# Designing a nanobody against ribosomal protein uL23

The target is large ribosomal subunit protein uL23 from Thermoprotei, or possibly one domain of it: MSVIRRFVLTEKALMLAEKENKITIIVDRSATKGVIKEQVEKLYGVKVEKVNTLITSRGEKKAIVKLAKENNAFDLLSRLGLL

The binder is a nanobody (VHH) with this starting sequence: DVQLVESGGGLVQAGGSLRLSCAASGFTFSDYMMYWGRQAPGKGREWVSGISRSGGAKAYASSVKGRFTISRDNAKNTLYLQMNNLKPEDTALYYCVKVELNPDGEYLPGTVPHYWGQGTQVTVSS

Here is the predicted structure of the unmutated complex.
């Protein structure tokens, strides 16, 4: 049901989380920015300001999701047990 | 074999400071992100602070931001946590964690085993 496949926790992704309040996720290739925003907000209880997507060299869709200022990306990752 | 040995814990009054150390061996320390976690009595584990391989990026849980400072010395294979303005709610077993990543630097939640030490106790009295 979810289009979210996994979280990316590279050094670059963690720097984006700290510096820009962004999380980085791999999503289904068919997922639109609107669907990604909706599911991130519903599943994780946050507000999403912006979604950017790209296709990686491995053919996966990566979404860089900026959270609204009232949410903290690292707090989210910690709450989800990802850290 | 991977070993992580925490030290520097103890009993301190509220408002006081402690500096925790984590001595790492059995792996190339500078190749790995590290973090500090803690576990208070009767509670689950809480992520406290993380640091990139080079030390160039640091992150903190909201509950400790502005009071705690993470750092590392890659030449000494040692991770540090400077804890200032300690509060009774900071009382916990503090442990360091070696973050396991796939070759591309990504991992799935709950699928990548992390290595962690036995911990050092921090007790903050009021």
């Amino acid at each position: 049901m979810s289009v979210i496949r996994r979280f990316v926790l590279t050094e670059k992704a963690l720097m984006l989380a700290e510096k820009e309040n962004k999380i980085t996720i791999i999503v289904d290739r068919s997922a639109t920015k609107g669907v990604i925003k909706e599911q991130v907000e519903k599943l994780y209880g946050v507000k999403v300001e912006k979604v950017n997507t790209l296709i990686t060299s491995r053919g996966e869709k990566k979404a860089i999701v900026k959270l609204a200022k009232e949410n903290n990306a690292f707090d989210l990752l910690s709450r989800l047990g990802l850290l | 074999d991977v070993q992580l040995v925490e030290s520097g814990g103890g009993l301190v009054q509220a408002g006081g400071s402690l500096r925790l150390s984590c001595a790492a061996s059995g792996f190339t320390f500078s190749d790995y992100m590290m973090y500090w976690g803690r576990q208070a009595p009767g509670k689950g584990r809480e992520w406290v602070s993380g640091i990139s391989r080079s030390g160039g990026a640091k992150a903190y849980a909201s509950s400790v931001k502005g009071r705690f400072t993470i750092s590392r010395d890659n030449a000494k294979n040692t991770l540090y946590l400077q804890m200032n303005n300690l509060k009774p709610e900071d009382t916990a077993l503090y442990y360091c964690v070696k973050v396991e990543l796939n070759p591309d630097g990504e991992y799935l939640p709950g699928t990548v085993p992390h290595y962690w030490g036995q911990g050092t106790q921090v007790t903050v009295s009021s």

The site on the target includes a strand, R5 to V8, that leads through L9 and T10 into a helix bearing E11, L14 and M15. The target also offers Y44, R58 and a largely nonpolar C-terminal group of F74, L80, L82 and L83.

All structures and outcomes here are computed predictions, and experiments might show something different. Residues are numbered sequentially along each chain, without an antibody numbering scheme. Every edit is to the binder, and each variant is built from and compared with the best design so far.

## The CDR2 and CDR3 loops

Variant 1 changes S to Y at position 52 in CDR2, along with D to Q at position 104 and P to Y at position 109 in CDR3. The starting design has no reliable placement on the target, so its contacts are unknown. The variant scores about level with it and is set aside. Its placement is uncertain too.

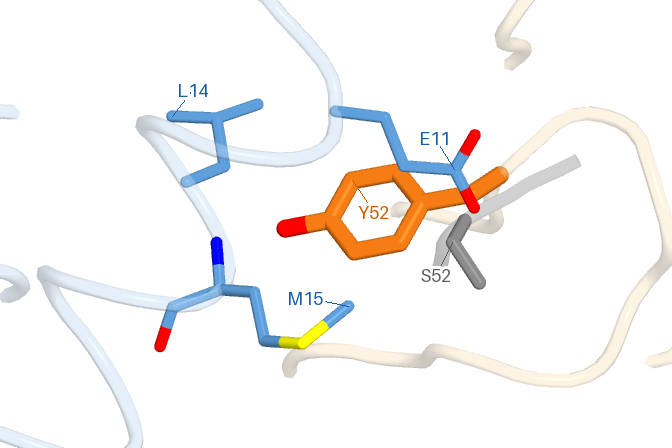
S to Y at position 52 near target E11, L14 and M15, with the old side chain gray, the new one orange and target residues blue. Here and below, any dashes link polar atoms that lie close in one sampled model; only those that persist from model to model count as bonds in the text.

Variant 2 makes three edits to the start: R to D at position 53, S to T at position 54 and L to R at position 101. Predicted binding is essentially unchanged, and the start is retained. The new T54 hydrogen-bonds to target E11, while D53 puts a negative charge near that same carboxylate, so attraction and repulsion may cancel. Binder R101 finds no consistent partner.

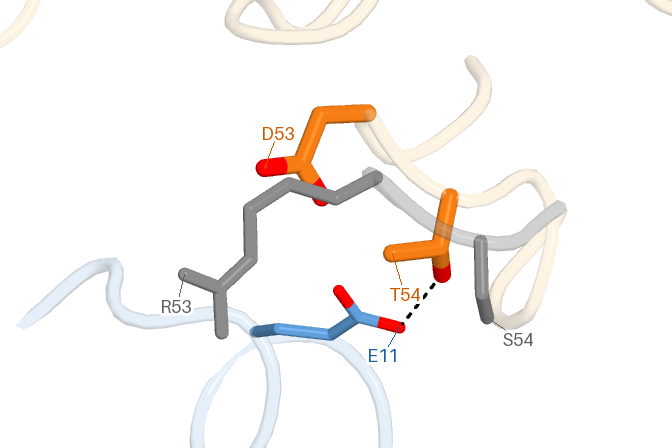
R to D at position 53 and S to T at position 54, with target E11.

Variant 3 combines S to R at position 52, R to K at position 53 and Y to E at position 107. It scores below the start and is dropped. With neither design reliably placed, contacts cannot explain the difference.

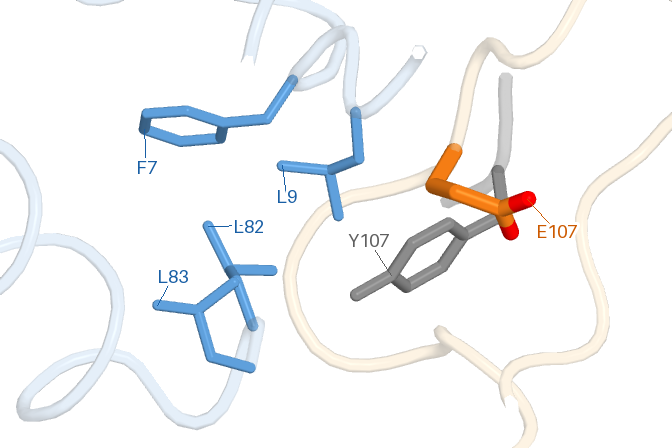
Y to E at position 107, with target F7, L9, L82 and L83.

In variant 4, the edits are R to K at position 53, L to S at position 101 and Y to R at position 107. It is expected to bind about as well as the start, which stays in place. The added positive charge comes with no clearer binding arrangement.

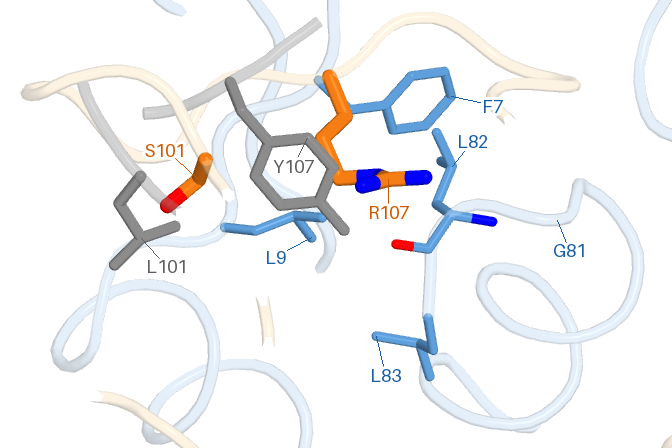
Y to R at position 107 and L to S at position 101, with target F7, L9 and G81 to L83.

Variant 5 carries S to D at position 52, Y to P at position 107 and L to I at position 108. It is expected to be a weaker binder than the start and is discarded. Proline removes a backbone hydrogen-bond donor and restricts loop shape, but there is no dependable structure to show whether that matters here.

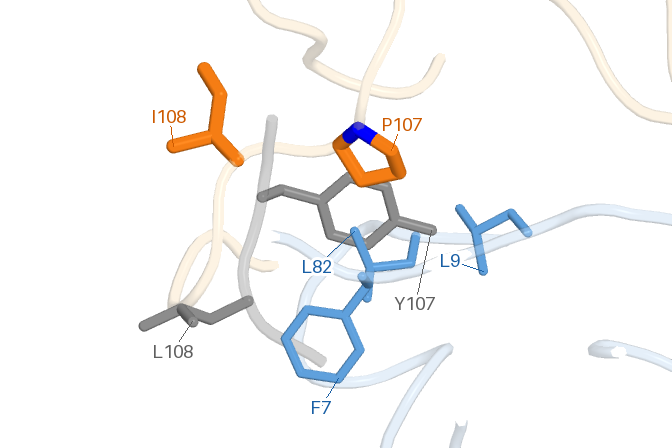
Y to P at position 107 and L to I at position 108 near target F7, L9 and L82, with the earlier binder overlaid on the variant's pose.

## CDR3 and the target strand

Variant 6 replaces two CDR3 prolines whose contacts are unknown: P to I at position 109 and P to K at position 113. It scores above the start and becomes the best design so far. The binder now has a defined position, with I109 resting against target F7, Y44 and L80, while its K113 makes no lasting contact. Burying isoleucine in this hydrophobic patch is a plausible reason, although removing either proline could also help the loop adjust.

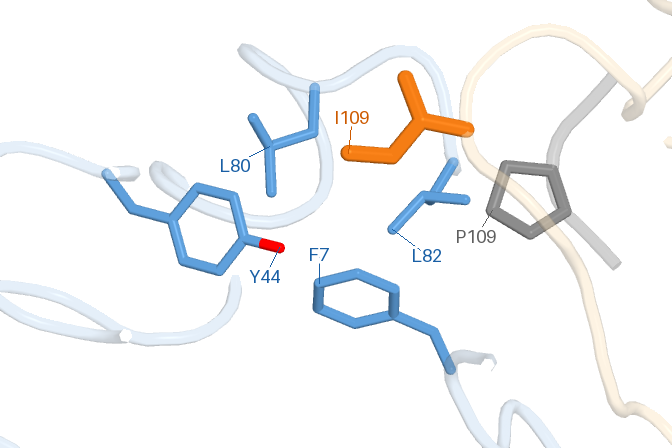
P to I at position 109, with target F7, Y44, L80 and L82.

Variant 7 changes E to Q at position 106 and V to L at position 112. Binder E106 forms salt bridges with target R6 and R58, touches target V8 and lies near the like charge of target E60. Binder V112 meets target L82. The result scores below variant 6 and is not kept. It can no longer be placed reliably, perhaps because glutamine cannot form the salt bridges or because leucine crowds its neighbours.

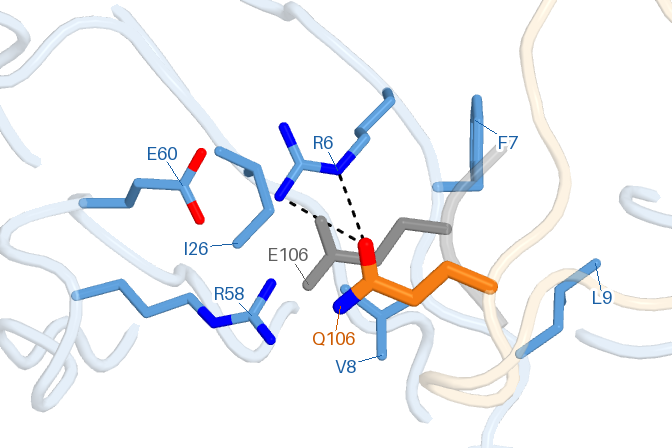
E to Q at position 106, with target R6 to L9, I26, R58 and E60.

Variant 8 has one edit, Y to E at position 107. The tyrosine lies against target L9, and its backbone hydrogen-bonds to that of target F7. A weaker binder is expected, so variant 6 stands. The binding arrangement becomes uncertain. A carboxylate is costly to remove from water, and the nonpolar surface here probably offers little in return.

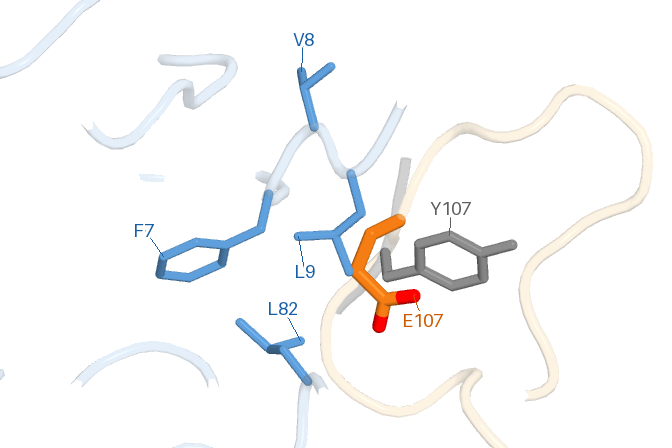
Y to E at position 107 near target F7, V8, L9 and L82, with the variant overlaid on the earlier pose.

Variant 9 changes I to V at position 109, where isoleucine touches target F7, Y44 and L80. It scores about the same as variant 6, and isoleucine stays. Valine, one carbon smaller, still reaches target F7 and L80 but misses Y44. This suggests that the Y44 contact is dispensable.

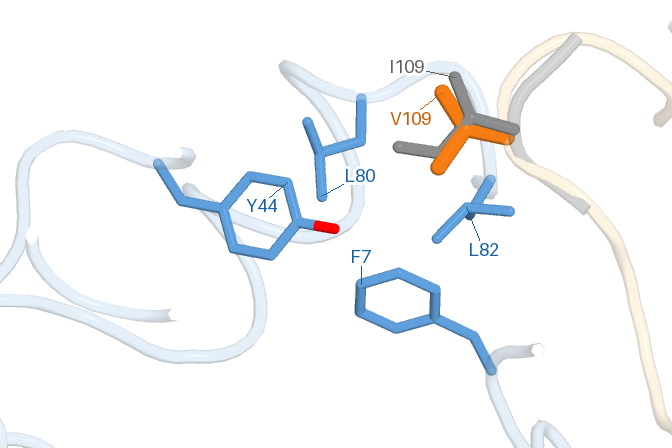
I to V at position 109, with target F7, Y44, L80 and L82.

Variant 10 brings together D to Y at position 104, Y to Q at position 107 and L to V at position 108. Beforehand, binder D104 only grazes target T10, and binder L108 brushes target R5, R6 and L82. Binder Y107 has its backbone bond to target F7 and its contact with target L9. The variant scores far above variant 6, and all three edits are carried forward.

The new Y104 lies against target R58, Q107 preserves both interactions of the old tyrosine, and V108 settles against target R6. Elsewhere, binder M33 and R53 gain contacts with target E11, while binder M33, Y35 and H114 give up packing or hydrogen bonds at target L83. Closer packing on the arginines may drive the gain, but the interface shifts broadly and no single edit can be credited.

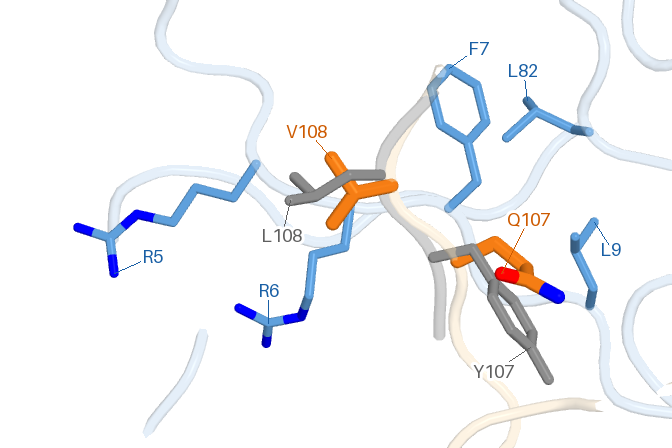
Y to Q at position 107 and L to V at position 108, with target R5, R6, F7, L9 and L82.

## CDR2 and the target helix

Variant 11 changes A to M at position 57, where alanine touches target M15. It is expected to be a stronger binder than variant 10 and becomes the best design so far. Methionine keeps that contact and also reaches target L14. Its long, flexible side chain probably buries more of the helix's nonpolar face.

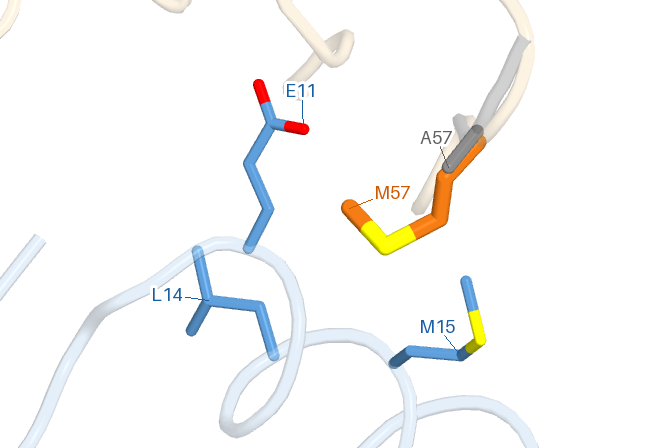
A to M at position 57, with target E11, L14 and M15.

Variant 12 pairs R to Y at position 53 with G to M at position 105. The arginine engages target E11 through a salt bridge, packing and a backbone hydrogen bond, and the glycine bonds backbone to backbone with target L9. This pair scores far below variant 11 and is dropped. No reliable placement emerges. Tyrosine cannot supply the salt bridge, and methionine may disturb a backbone shape that glycine allows.

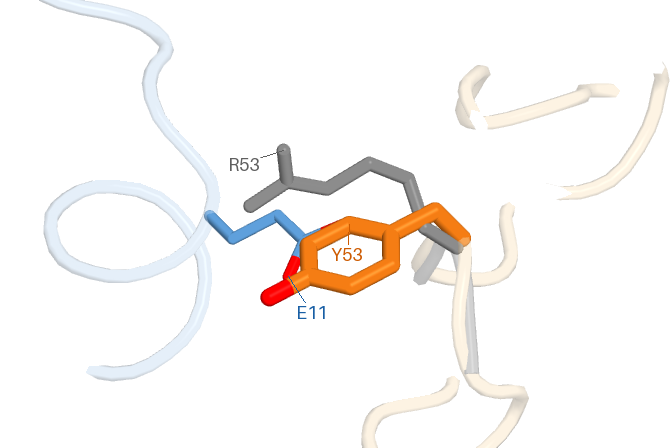
R to Y at position 53 near target E11, with the variant overlaid on the earlier pose.

## The hydrophobic patch and the target's C-terminus

Variant 13 changes Y to W at position 104, G to V at position 105 and I to F at position 109. The old residues meet, respectively, target R58, the backbone of target L9, and the target patch of F7, Y44, L80 and L82. A much weaker binder is expected, and the edits are rejected. The complex is too uncertain to interpret, but all three side chains grow, so crowding is plausible.

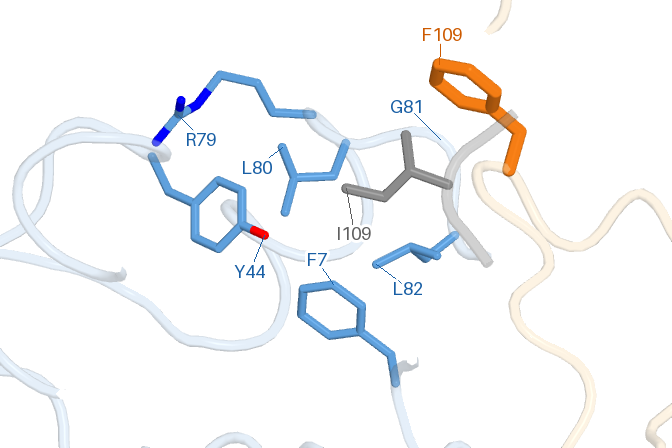
I to F at position 109 near target F7, Y44 and R79 to L82, with the variant overlaid on the earlier pose.

Variant 14 edits each CDR: Y to A at position 35, S to K at position 52 and V to Q at position 112. These positions touch target L83, E11 and L82, respectively. It scores far below variant 11, which is retained. Neither A35 nor Q112 holds a steady contact, and the new K52 rests on target T10 and E11 without a salt bridge. Among other shifts, binder W47 leaves target F74 and binder R53 loses its backbone hydrogen bond with target E11. Lost packing on the terminal leucines probably contributes.

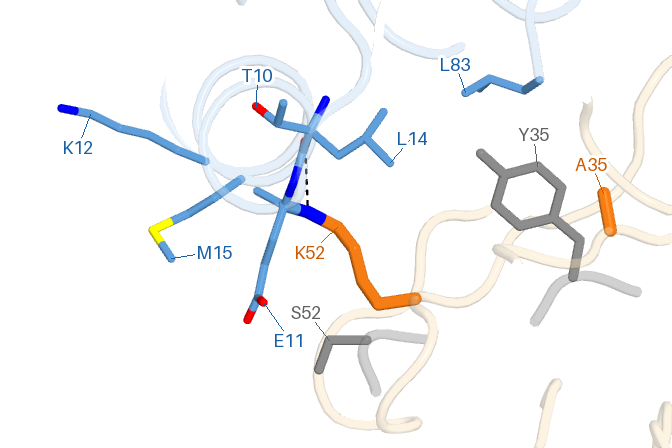
S to K at position 52 and Y to A at position 35, with target T10, E11, K12, L14, M15 and L83.

Variant 15 changes only I to D at position 109, the residue in the hydrophobic patch. It scores below variant 11 and is not adopted. Aspartate makes no stable contact, and its binder neighbours Q107 and V108 lose their packing on target L9 and R6. The charge probably resists burial, loosening the adjoining loop as well.

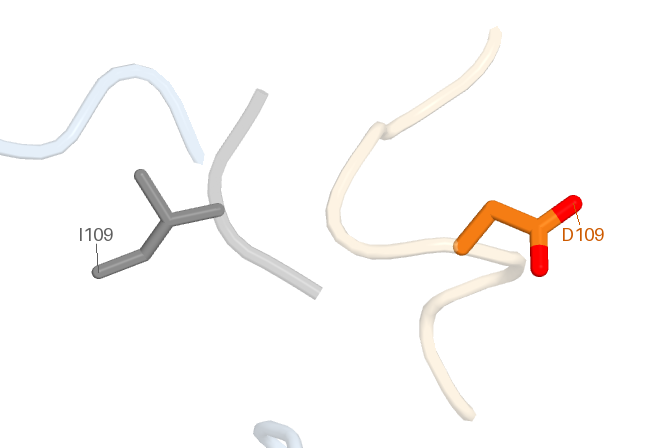
I to D at position 109, with the earlier binder overlaid on the variant's pose.

## Contacts across the site

Variant 16 combines L to F at position 101, Y to D at position 104 and H to R at position 114. The leucine touches target L9, the tyrosine lies on target R58, and the histidine skims target L82 and L83. The variant is expected to be a much weaker binder, so variant 11 remains.

Yet F101 still touches target L9, D104 forms a salt bridge with target R58, and R114 hydrogen-bonds to the backbone of target G81 and L83. Binder I109 loses target Y44, but that loss was tolerated in variant 9. The contacts do not explain this outcome.

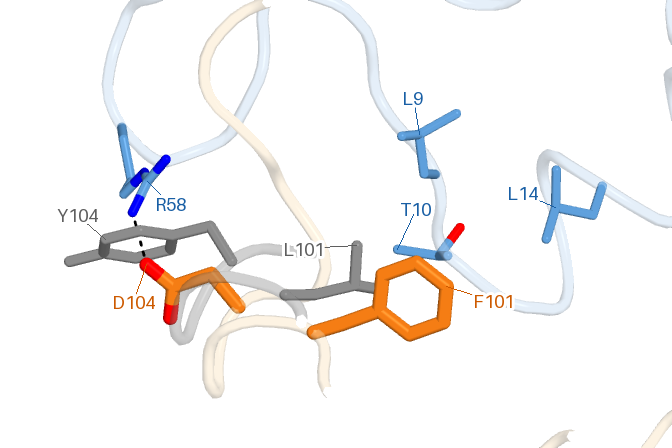
L to F at position 101 and Y to D at position 104, with target L9, T10, L14 and R58.

Variant 17 has S to E at position 52, L to Y at position 101 and I to E at position 109. The original residues contact target E11, target L9 and the hydrophobic patch. Scoring far below variant 11, it is discarded. The new E52 puts a negative charge beside target E11, Y101 leaves target L9, and E109 only brushes target R5 and R6. Other CDR3 residues lose packing on target R6 and L82. Charge repulsion and the vacated patch may both be responsible.

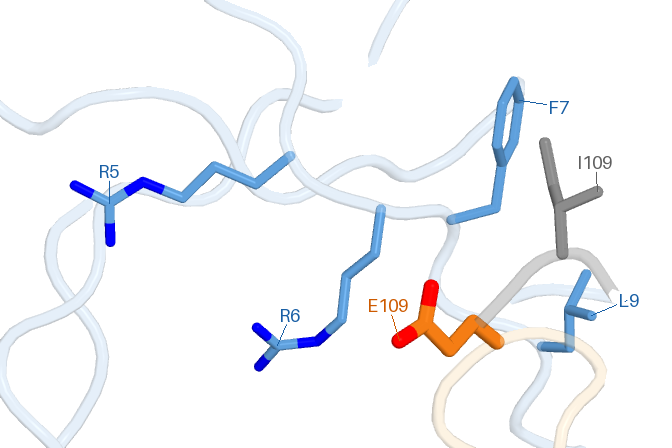
I to E at position 109 near target R5, R6, F7 and L9, with the earlier binder overlaid on the variant's pose.

Variant 18 changes R to K at position 53, A to T at position 59 and I to Y at position 109. The arginine pairs with target E11, the alanine touches target F74, and the isoleucine occupies the patch. The prediction is for a much weaker binder than variant 11, and nothing is carried forward. Its placement is unresolved. As in variant 13, a ring may be too bulky at position 109, though the other edits could matter as much.

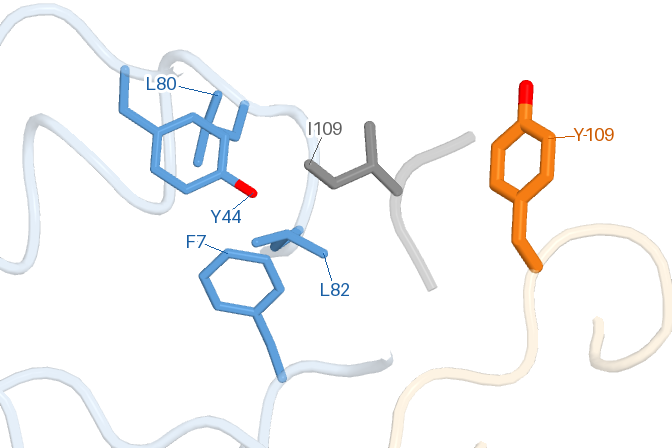
I to Y at position 109 near target F7, Y44, L80 and L82, with the variant overlaid on the earlier pose.

Variant 19 carries Y to V at position 35, E to Y at position 106 and Q to F at position 107. The old tyrosine touches target L83, the glutamate bridges target R6 and R58, and the glutamine lies along target F7 and L9. It scores far below variant 11 and is set aside. Both new rings find partners, Y106 on target R6, V8 and I26, and F107 on target F7 and L9. However, the salt bridges disappear and V35 has no steady contact, losses that may outweigh the added packing.

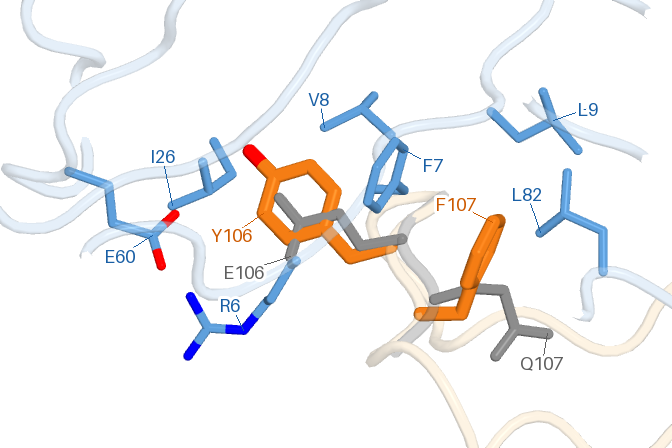
E to Y at position 106 and Q to F at position 107, with target R6 to L9, I26, E60 and L82.

## The whole interface

The best design overall is variant 11: DVQLVESGGGLVQAGGSLRLSCAASGFTFSDYMMYWGRQAPGKGREWVSGISRSGGMKAYASSVKGRFTISRDNAKNTLYLQMNNLKPEDTALYYCVKVELNPYGEQVIGTVKHYWGQGTQVTVSS

It differs from the start by M57, Y104, Q107, V108, I109 and K113. It is expected to be a much stronger binder, although its interface is predicted with only moderate confidence.

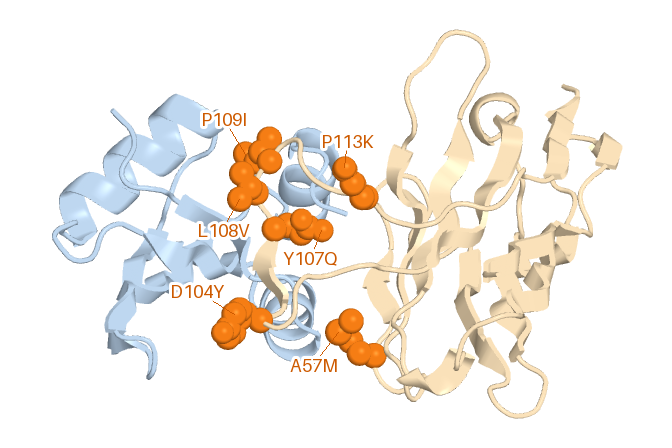
The final complex, with the target pale blue, the binder pale orange and side chains that differ from the start as orange spheres.

The predictions favor a CDR3 that runs along the target strand, with binder G105 and Q107 hydrogen-bonded to the backbone of target L9 and F7. Target R6 and R58 are met by a negative charge at binder position 106 and by packing from binder Y104 and V108. Position 109 suits a branched aliphatic side chain, isoleucine or valine, against target F7 and L80.

On the helix, the predictions favor a long nonpolar residue at binder position 57, covering target L14 and M15, while binder R53 pairs with target E11. Binder Y35, W47, A59 and V112 supply nonpolar contacts to target F74, L82 and L83, and the framework residues S62 and K65 add polar links to target D75 and E18.

The clearest thing to avoid is an acidic residue at binder position 107 or 109, each of which weakens predicted binding as a lone edit. Combined edits suggest, less firmly, avoiding rings at position 109, replacements for G105, charged residues at position 52, and the loss of E106 or Y35. New salt bridges or extra packing do not by themselves ensure stronger predicted binding, so each should be weighed against the contacts it replaces.